User: The target is the DNA mismatch repair protein MutT from an unclassified Curtobacterium. How does this 73-residue minibinder sit on it?

Target: MEYTDYDTRLAAYGVITEGERVLLARLRFPDAGTWTLPGGGVEFDETVEQAVVREVREETGLEAAVGPLLGVRHHIVPAERRIHANGRAMKAVQVVFRASVTGGALRHEEDGTTDEARWIPIAELPHHRHGLLVPIALGWAGALTR

Starting design: SAEEERYLQELRRFLEAHVAAGEITAAEKEEMMDYFRRLAARGGARALKLFIDQSNMMGGLPPRELLARIRAQ

Predicted structure:
Amino acid sequence: MEYTDYDTRLAAYGVITEGERVLLARLRFPDAGTWTLPGGGVEFDETVEQAVVREVREETGLEAAVGPLLGVRHHIVPAERRIHANGRAMKAVQVVFRASVTGGALRHEEDGTTDEARWIPIAELPHHRHGLLVPIALGWAGALTR
Amino acid sequence: SAEEERYLQELRRFLEAHVAAGEITAAEKEEMMDYFRRLAARGGARALKLFIDQSNMMGGLPPRELLARIRAQ
Repeated sequence: MEYTDYDTRLAAYGVITEGERVLLARLRFPDAGTWTLPGGGVEFDETVEQAVVREVREETGLEAAVGPLLGVRHHIVPAERRIHANGRAMKAVQVVFRASVTGGALRHEEDGTTDEARWIPIAELPHHRHGLLVPIALGWAGALTR
Repeated sequence: SAEEERYLQELRRFLEAHVAAGEITAAEKEEMMDYFRRLAARGGARALKLFIDQSNMMGGLPPRELLARIRAQ
């Protein structure tokens, strides 16, 4: 399969920590109640860093400055798992940055894919359902304790 | 609206394929379609589009796992 035979979706995320807490947003759907890093799809007319800033603002109400790249992951979505895929698989590429809060006030997204934003103690993550990217990205950031 | 109905039809076709594969029952499909109709009633075609886009981005949840999430709400 050549690179022109499948779809690619680029997404960008921020790892934002304050002390022993990480900023997460809770998905509304399809996997409702799952905590994830702030972030999402990169729009055509923005950079990956701009997408992090926009998504953090949309999902958490906070303003962020983007720091260093922490890592890149991908996963494959087979065509049969895609709603309206036109017979095409998708490669989802996730670019993750460290970021920091520069302003704003924490609030929940309205009418989007998330419904709550929260500073969650990193030690409490095993007690919250969360996306696989969360512990991986925290590991890249050097924020996991054991 | 016409766009809202188009998304509901796409969702229905997707679920029908999983009924045919034996992964969910027809009754479970209808329960999930009721959820999508309620989602559309609150947020219109945009809410359905966001659901579809997010599901695809997350690697596509199996319908049985999605049903479990719907029931837990």

Model: The binder's third helix supplies most of the interface, reaching target strand residues Arg9, His75 and Ala92 and two target loops, one carrying Phe29, Pro30 and Asp31, the other Ile83 and His84. Binder helix 1 leans on the Ile83 loop, while helices 2 and 4 meet the Pro30 loop. All structures and outcomes here are computed, with no experimental confirmation.

User: What does the binder substitution Leu61→Phe do?

Model: Leu61, in the loop before helix 4, rests on target Pro30. Phenylalanine outperforms it in silico and enters the working design. It keeps that contact, and binder Gln73 gains a hydrogen bond to the same proline's backbone. An aromatic face probably suits the proline ring.

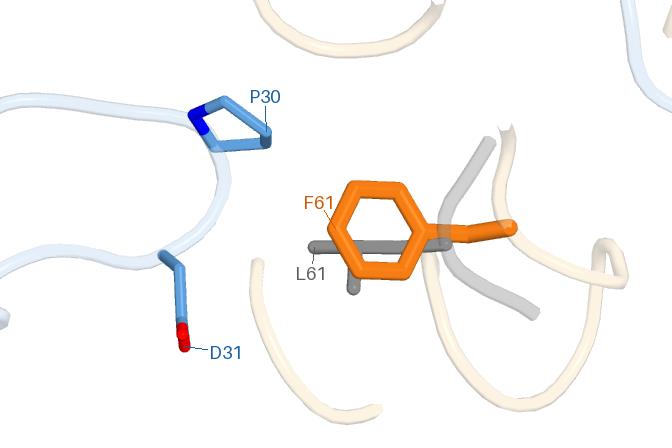
Leu61→Phe beside target Pro30 and Asp31, with the old side chain gray, the new one orange and target residues blue. Throughout, dashed lines are the polar contacts of just the one model drawn; some don't hold up in repeat predictions, and the text doesn't count them.

User: And Leu11→Gln, in helix 1?

Model: Leu11 lies against target Ile83. The calculation disfavors the change. Glutamine only grazes that isoleucine, and helix 1 loses contacts with target Glu80 and Arg81, suggesting that hydrophobic packing steadies this helix.

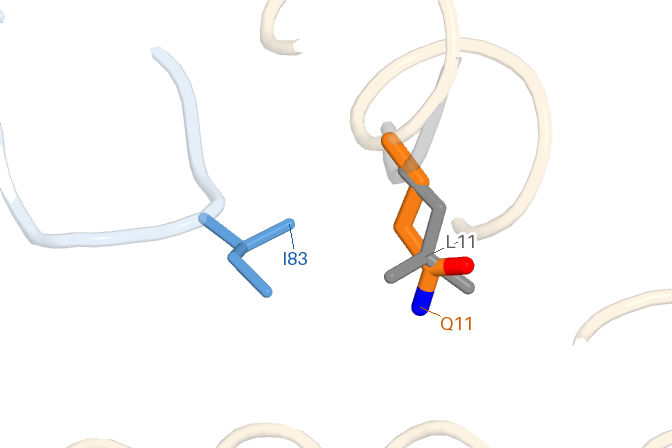
Leu11→Gln beside target Ile83.

User: What about its neighbor, Glu10→His?

Model: Glu10 brushes target Ile83 and His84. The variant scores below the working design. Histidine does settle against target His84, so the contacts leave the decline unexplained.

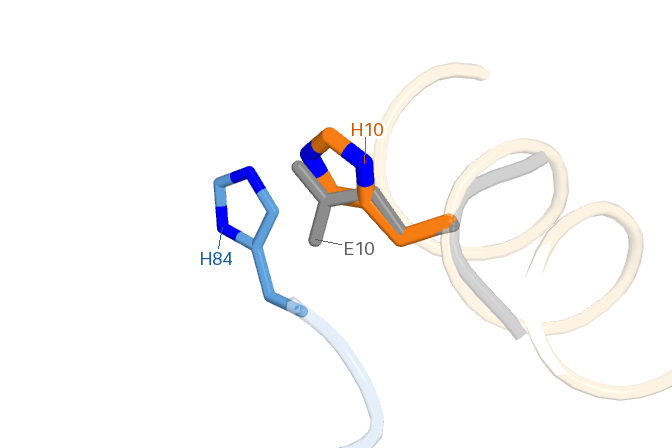
Glu10→His beside target His84.

User: How does Met58→Gln fare?

Model: Met58, in helix 3, covers target Leu27, Pro30 and Asp31. Glutamine is predicted to be tolerated, without a gain, so methionine stays. The new side chain makes only glancing contacts, perhaps offset by binder Leu66 and Arg69 meeting target Pro30.

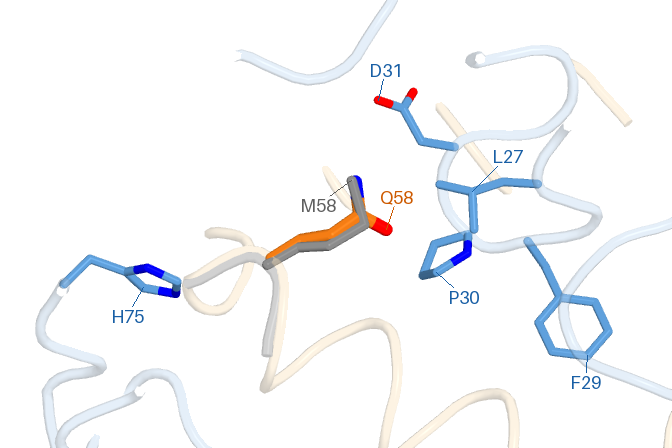
Met58→Gln among target Leu27, Phe29, Pro30, Asp31 and His75.

User: What happens with Leu11→Phe + Phe51→Leu?

Model: Leu11 touches target Ile83, and Phe51, in helix 3, touches target Phe29 and Pro30. The pair underperforms in silico. Both new residues reach target Ile83, and Leu51 retains the proline contact, but target Phe29 loses binder positions 39, 50 and 51 while gaining Tyr35. Thinner packing there may be responsible, though neither substitution is isolated.

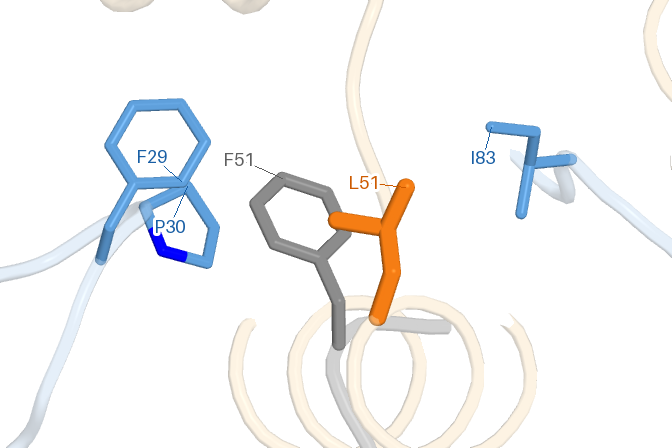
Phe51→Leu with target Phe29, Pro30 and Ile83.

User: And Arg69→Ile, in helix 4?

Model: Arg69 forms a salt bridge with target Asp31. Replacing it is predicted to diminish binding. Isoleucine rests on target Pro30 instead, apparently a poor exchange for the charge pair.

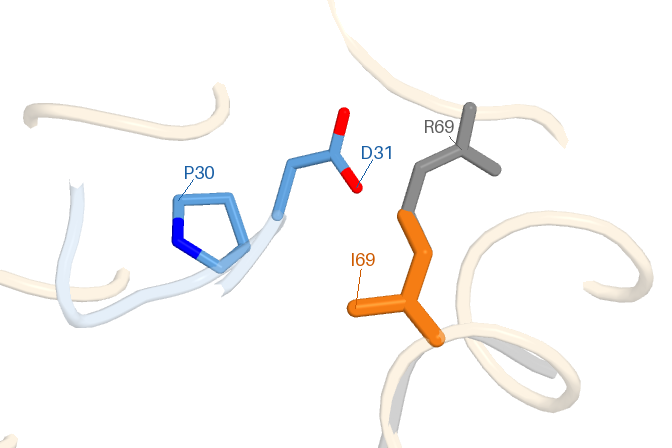
Arg69→Ile near target Pro30 and Asp31.

User: What does Phe61→Glu do?

Model: Phe61 sits on target Pro30. This variant scores far below the working design. Glutamate gives up that packing and puts a negative charge near target Asp31, which probably repels it. Binder Asp53 also loses its salt bridge to target Arg9.

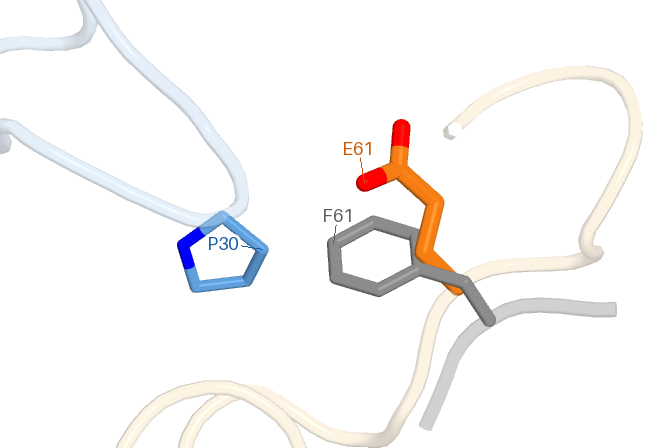
Phe61→Glu beside target Pro30.

User: How about Glu10→Gln?

Model: Glu10 has only light contact with target Ile83 and His84. The two versions score about level, and glutamate stays. Glutamine lies against target His84 and Ala85, but the bridge from binder Asp53 to target Arg9 disappears, possibly cancelling any benefit.

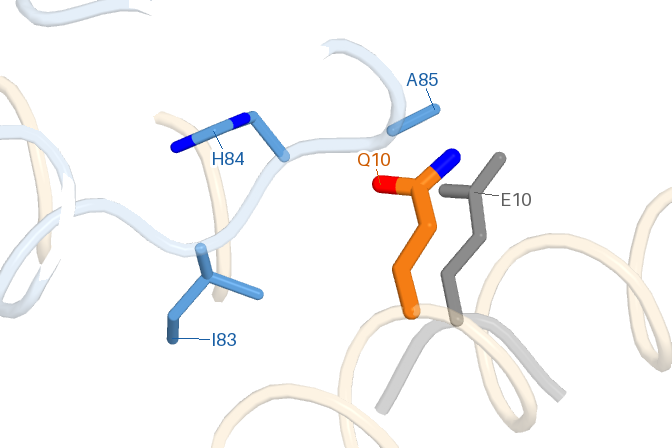
Glu10→Gln with target Ile83, His84 and Ala85.

User: What comes of Met57→Tyr + Arg64→Lys?

Model: Met57, in helix 3, nestles against target Arg9, Ala11 and Ala92, with its backbone hydrogen-bonded to target His75. Arg64, in helix 4, has no steady target partner. The combination is disfavored by the calculation. Tyrosine keeps those contacts and lysine adds none, while binder Asn56 loses target Met90. The ring may fit awkwardly, but this round cannot separate the substitutions.

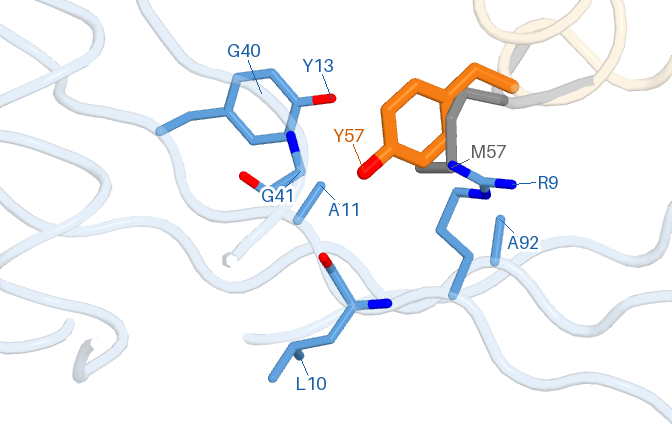
Met57→Tyr with target residues including Arg9, Ala11 and Ala92.

User: And Phe51→Lys?

Model: Phe51 lies against target Phe29 and Pro30. Lysine is predicted to be damaging. It still touches target Phe29 and hydrogen-bonds to its backbone, but leaves the proline, and binder Leu39 and Leu50 lose that phenylalanine. The aromatic ring at 51 seems to organize this hydrophobic cluster.

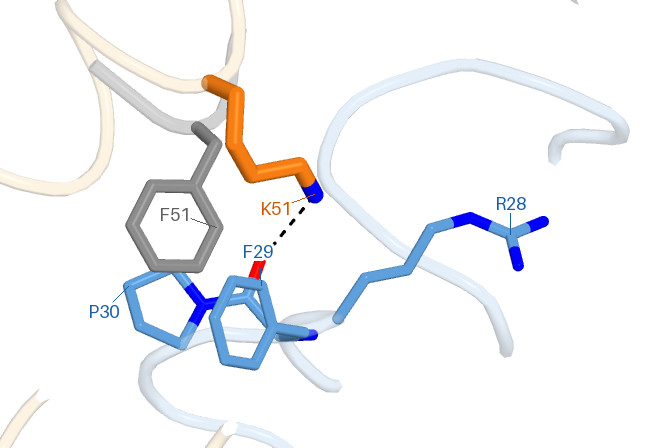
Phe51→Lys beside target Arg28, Phe29 and Pro30.

User: What about Ser55→Val + Met57→Glu, both in helix 3?

Model: Ser55 skims target Pro30 and Ile83, while Met57 contacts target Arg9, Ala11 and Ala92. Together the substitutions score below the working design. Valine presses closer to serine's partners, and glutamate forms a salt bridge with target Arg9 and hydrogen bonds with target Tyr13 and Gln94. However, binder Asn56 trades its hydrogen bond with target Ile83 for one with His75, a shift that may outweigh those gains.

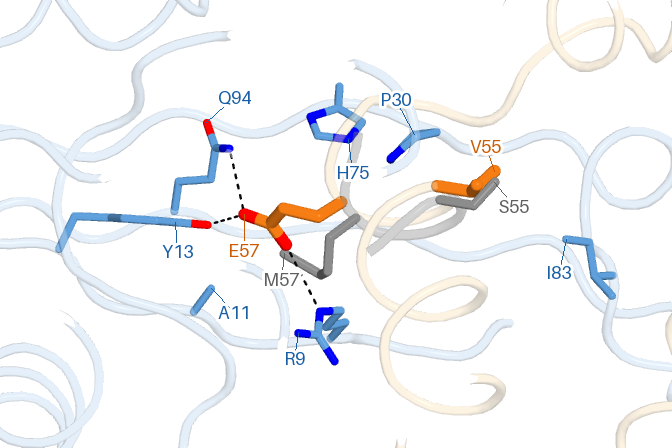
Ser55→Val + Met57→Glu with target residues including Arg9, Tyr13, Pro30, Ile83 and Gln94.

User: How does Leu11→Arg do?

Model: Leu11 offers target Ile83 a nonpolar surface. Arginine underperforms it in silico. Despite a new hydrogen bond to that isoleucine's backbone, helix 1 loses target Glu80 and Arg81, as it does with glutamine. Polar contacts apparently cannot replace the leucine's packing.

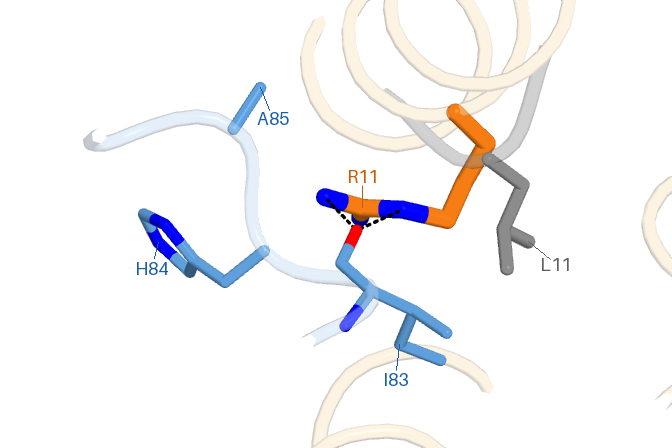
Leu11→Arg near target Ile83, His84 and Ala85.

User: And Phe61→Tyr?

Model: Phe61 leans on target Pro30. The calculation disfavors adding the hydroxyl. Tyrosine keeps the proline and hydrogen-bonds to target Asp31, but binder Met58 loses both residues, so the new bond may cost neighboring packing.

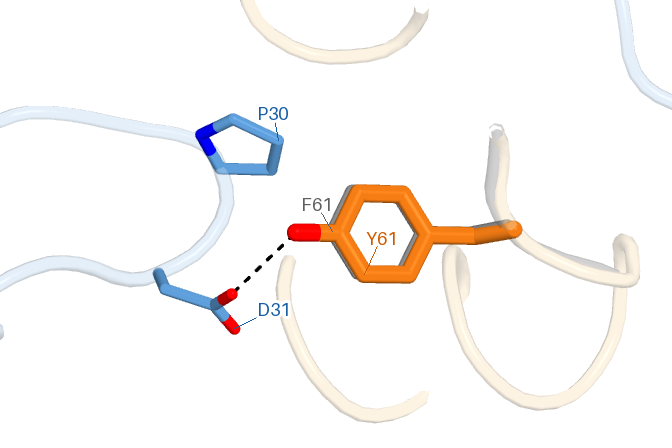
Phe61→Tyr beside target Pro30 and Asp31.

User: What about Phe61→Met?

Model: The ring being replaced again sits on target Pro30. Methionine is predicted to diminish binding. It moves to target Asp31, and binder Gln73 loses its hydrogen bond to the proline's backbone. Shape seems to matter here as well as hydrophobicity.

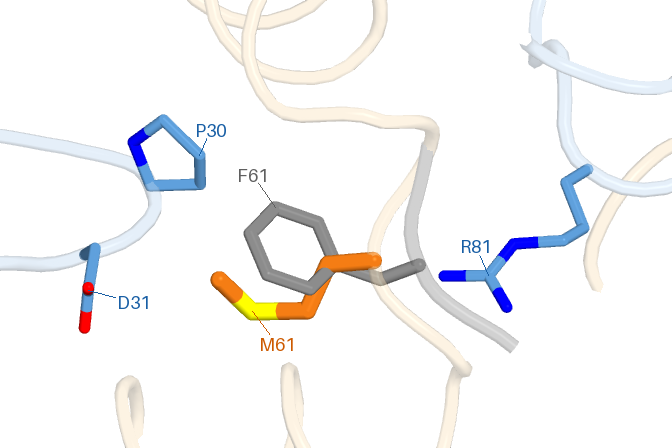
Phe61→Met with target Pro30, Asp31 and Arg81.

User: What does Asn56→His do?

Model: Asn56, in helix 3, touches target Arg82 and Met90 and hydrogen-bonds to the backbone of target Ile83. Histidine is predicted to boost binding greatly and joins the working design. It preserves those interactions and adds packing against target Val77 and Ile83, while binder Glu10 gains a hydrogen bond to target Ala85. The imidazole probably fills more space while still satisfying the backbone.

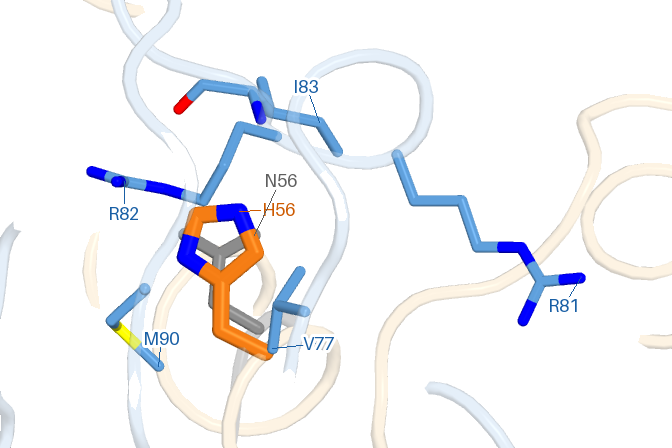
Asn56→His among target Val77, Arg81, Arg82, Ile83 and Met90.

User: On that background, how does Met57→Lys fare?

Model: Met57 still rests on target Arg9, Ala11 and Ala92. Lysine scores below it. The side chain exchanges those partners for target Tyr13, plausibly because the arginine repels its positive charge.

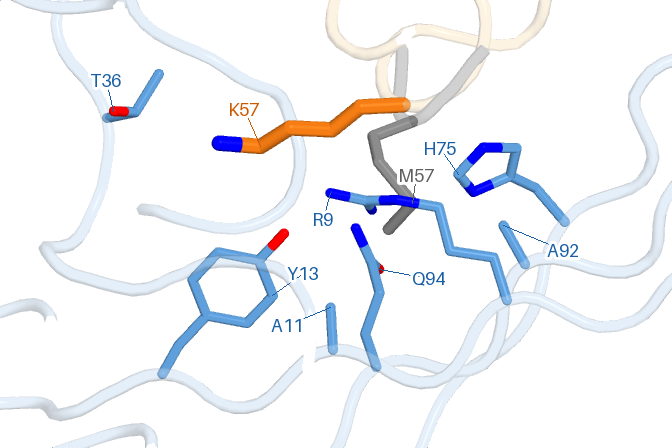
Met57→Lys with target residues including Arg9, Ala11, Tyr13 and Ala92.

User: And Met57→Tyr alone?

Model: Methionine has the same three packing partners. Tyrosine is predicted to be damaging. It leaves target Ala92, reaches target Gly41 and hydrogen-bonds to the backbone of target Leu10, while binder Glu10 loses its bond to target Ala85. The bulky ring may nudge the binder out of position.

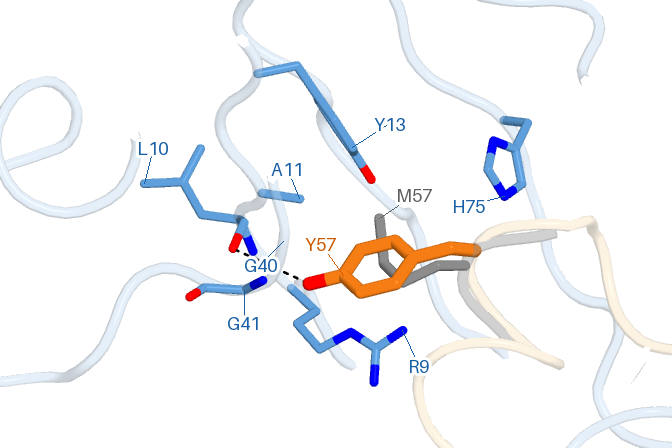
Met57→Tyr with target residues including Arg9, Leu10, Ala11 and Gly41.

User: What happens with Glu10→Asp + Met57→Glu?

Model: Glu10 meets target His84 and Ala85, and Met57 meets target Arg9, Ala11 and Ala92. The pair is favored by the calculation, and both are carried forward. Aspartate keeps its predecessor's contacts and adds target Ile83. Glu57 forms a salt bridge with target Arg9 and hydrogen bonds with target Tyr13 and Gln94. That network looks helpful, but it also appears in the disfavored round with Val55, before His56 is present, so neither substitution can take sole credit.

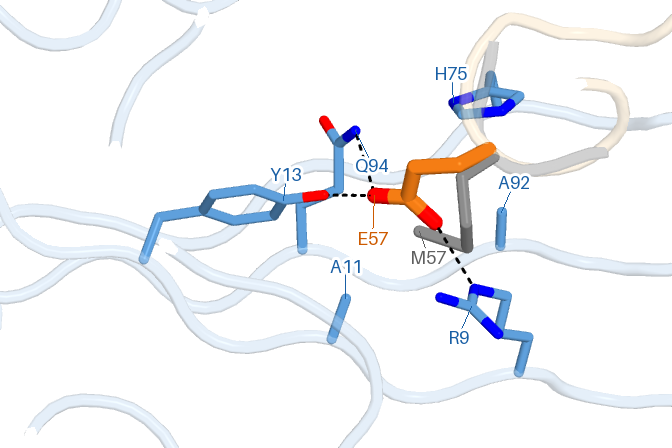
Met57→Glu with target residues including Arg9, Tyr13, His75 and Gln94.

User: How about His56→Phe?

Model: His56 fits among target Val77, Arg82, Ile83 and Met90, hydrogen-bonding to the isoleucine's backbone. Phenylalanine underperforms by a wide margin in silico. It retains only packing against target Ile83, and binder Asp10 and Asp53 lose their links to target Ala85 and Arg9, respectively. The likely cause is a larger ring that cannot form the hydrogen bond.

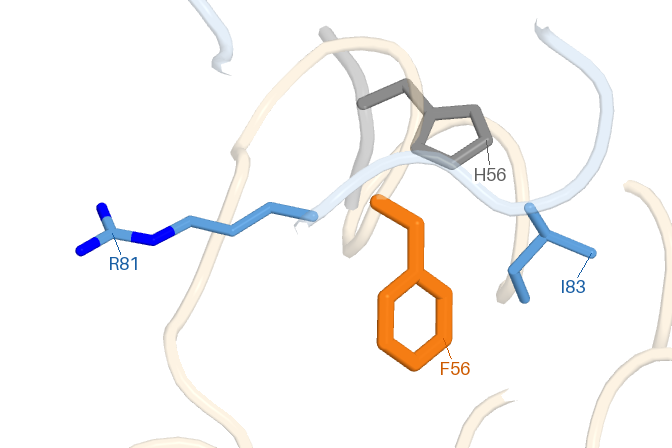
His56→Phe near target Arg81 and Ile83, with the old binder laid onto the new pose.

User: Which design comes out best overall?

Model: The one carrying Glu10→Asp + Asn56→His + Met57→Glu + Leu61→Phe. It scores far above the start, and its interface is predicted with confidence.

Final design: SAEEERYLQDLRRFLEAHVAAGEITAAEKEEMMDYFRRLAARGGARALKLFIDQSHEMGGFPPRELLARIRAQ

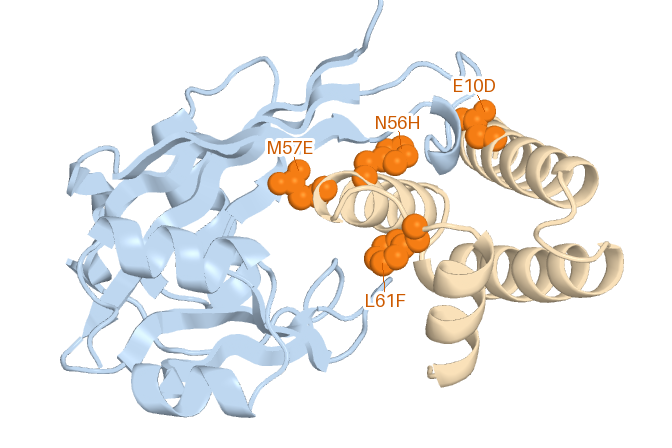
The final complex, with the target pale blue, the binder pale orange and side chains that differ from the start as orange spheres.

User: So what does this target want from a binder?

Model: The predictions favor an interface centered on helix 3. At binder position 56 they prefer histidine, which both packs and hydrogen-bonds to the target's Ile83 loop. Alongside it, they favor Glu57, facing target Arg9, Tyr13 and Gln94, in combination with Asp10.

Around that center, they favor nonpolar side chains on the target's loops: binder Leu11 on target Ile83, binder Phe51 on target Phe29 and Pro30, and binder Phe61 on the same proline. Binder Arg69 supplies a positive partner for target Asp31.

They disfavor polar replacements at binder positions 11 and 51, lysine or tyrosine at 57, and above all glutamate at 61 or phenylalanine at 56. In these models, a new hydrogen bond tends not to pay when it disrupts the packing on either target loop.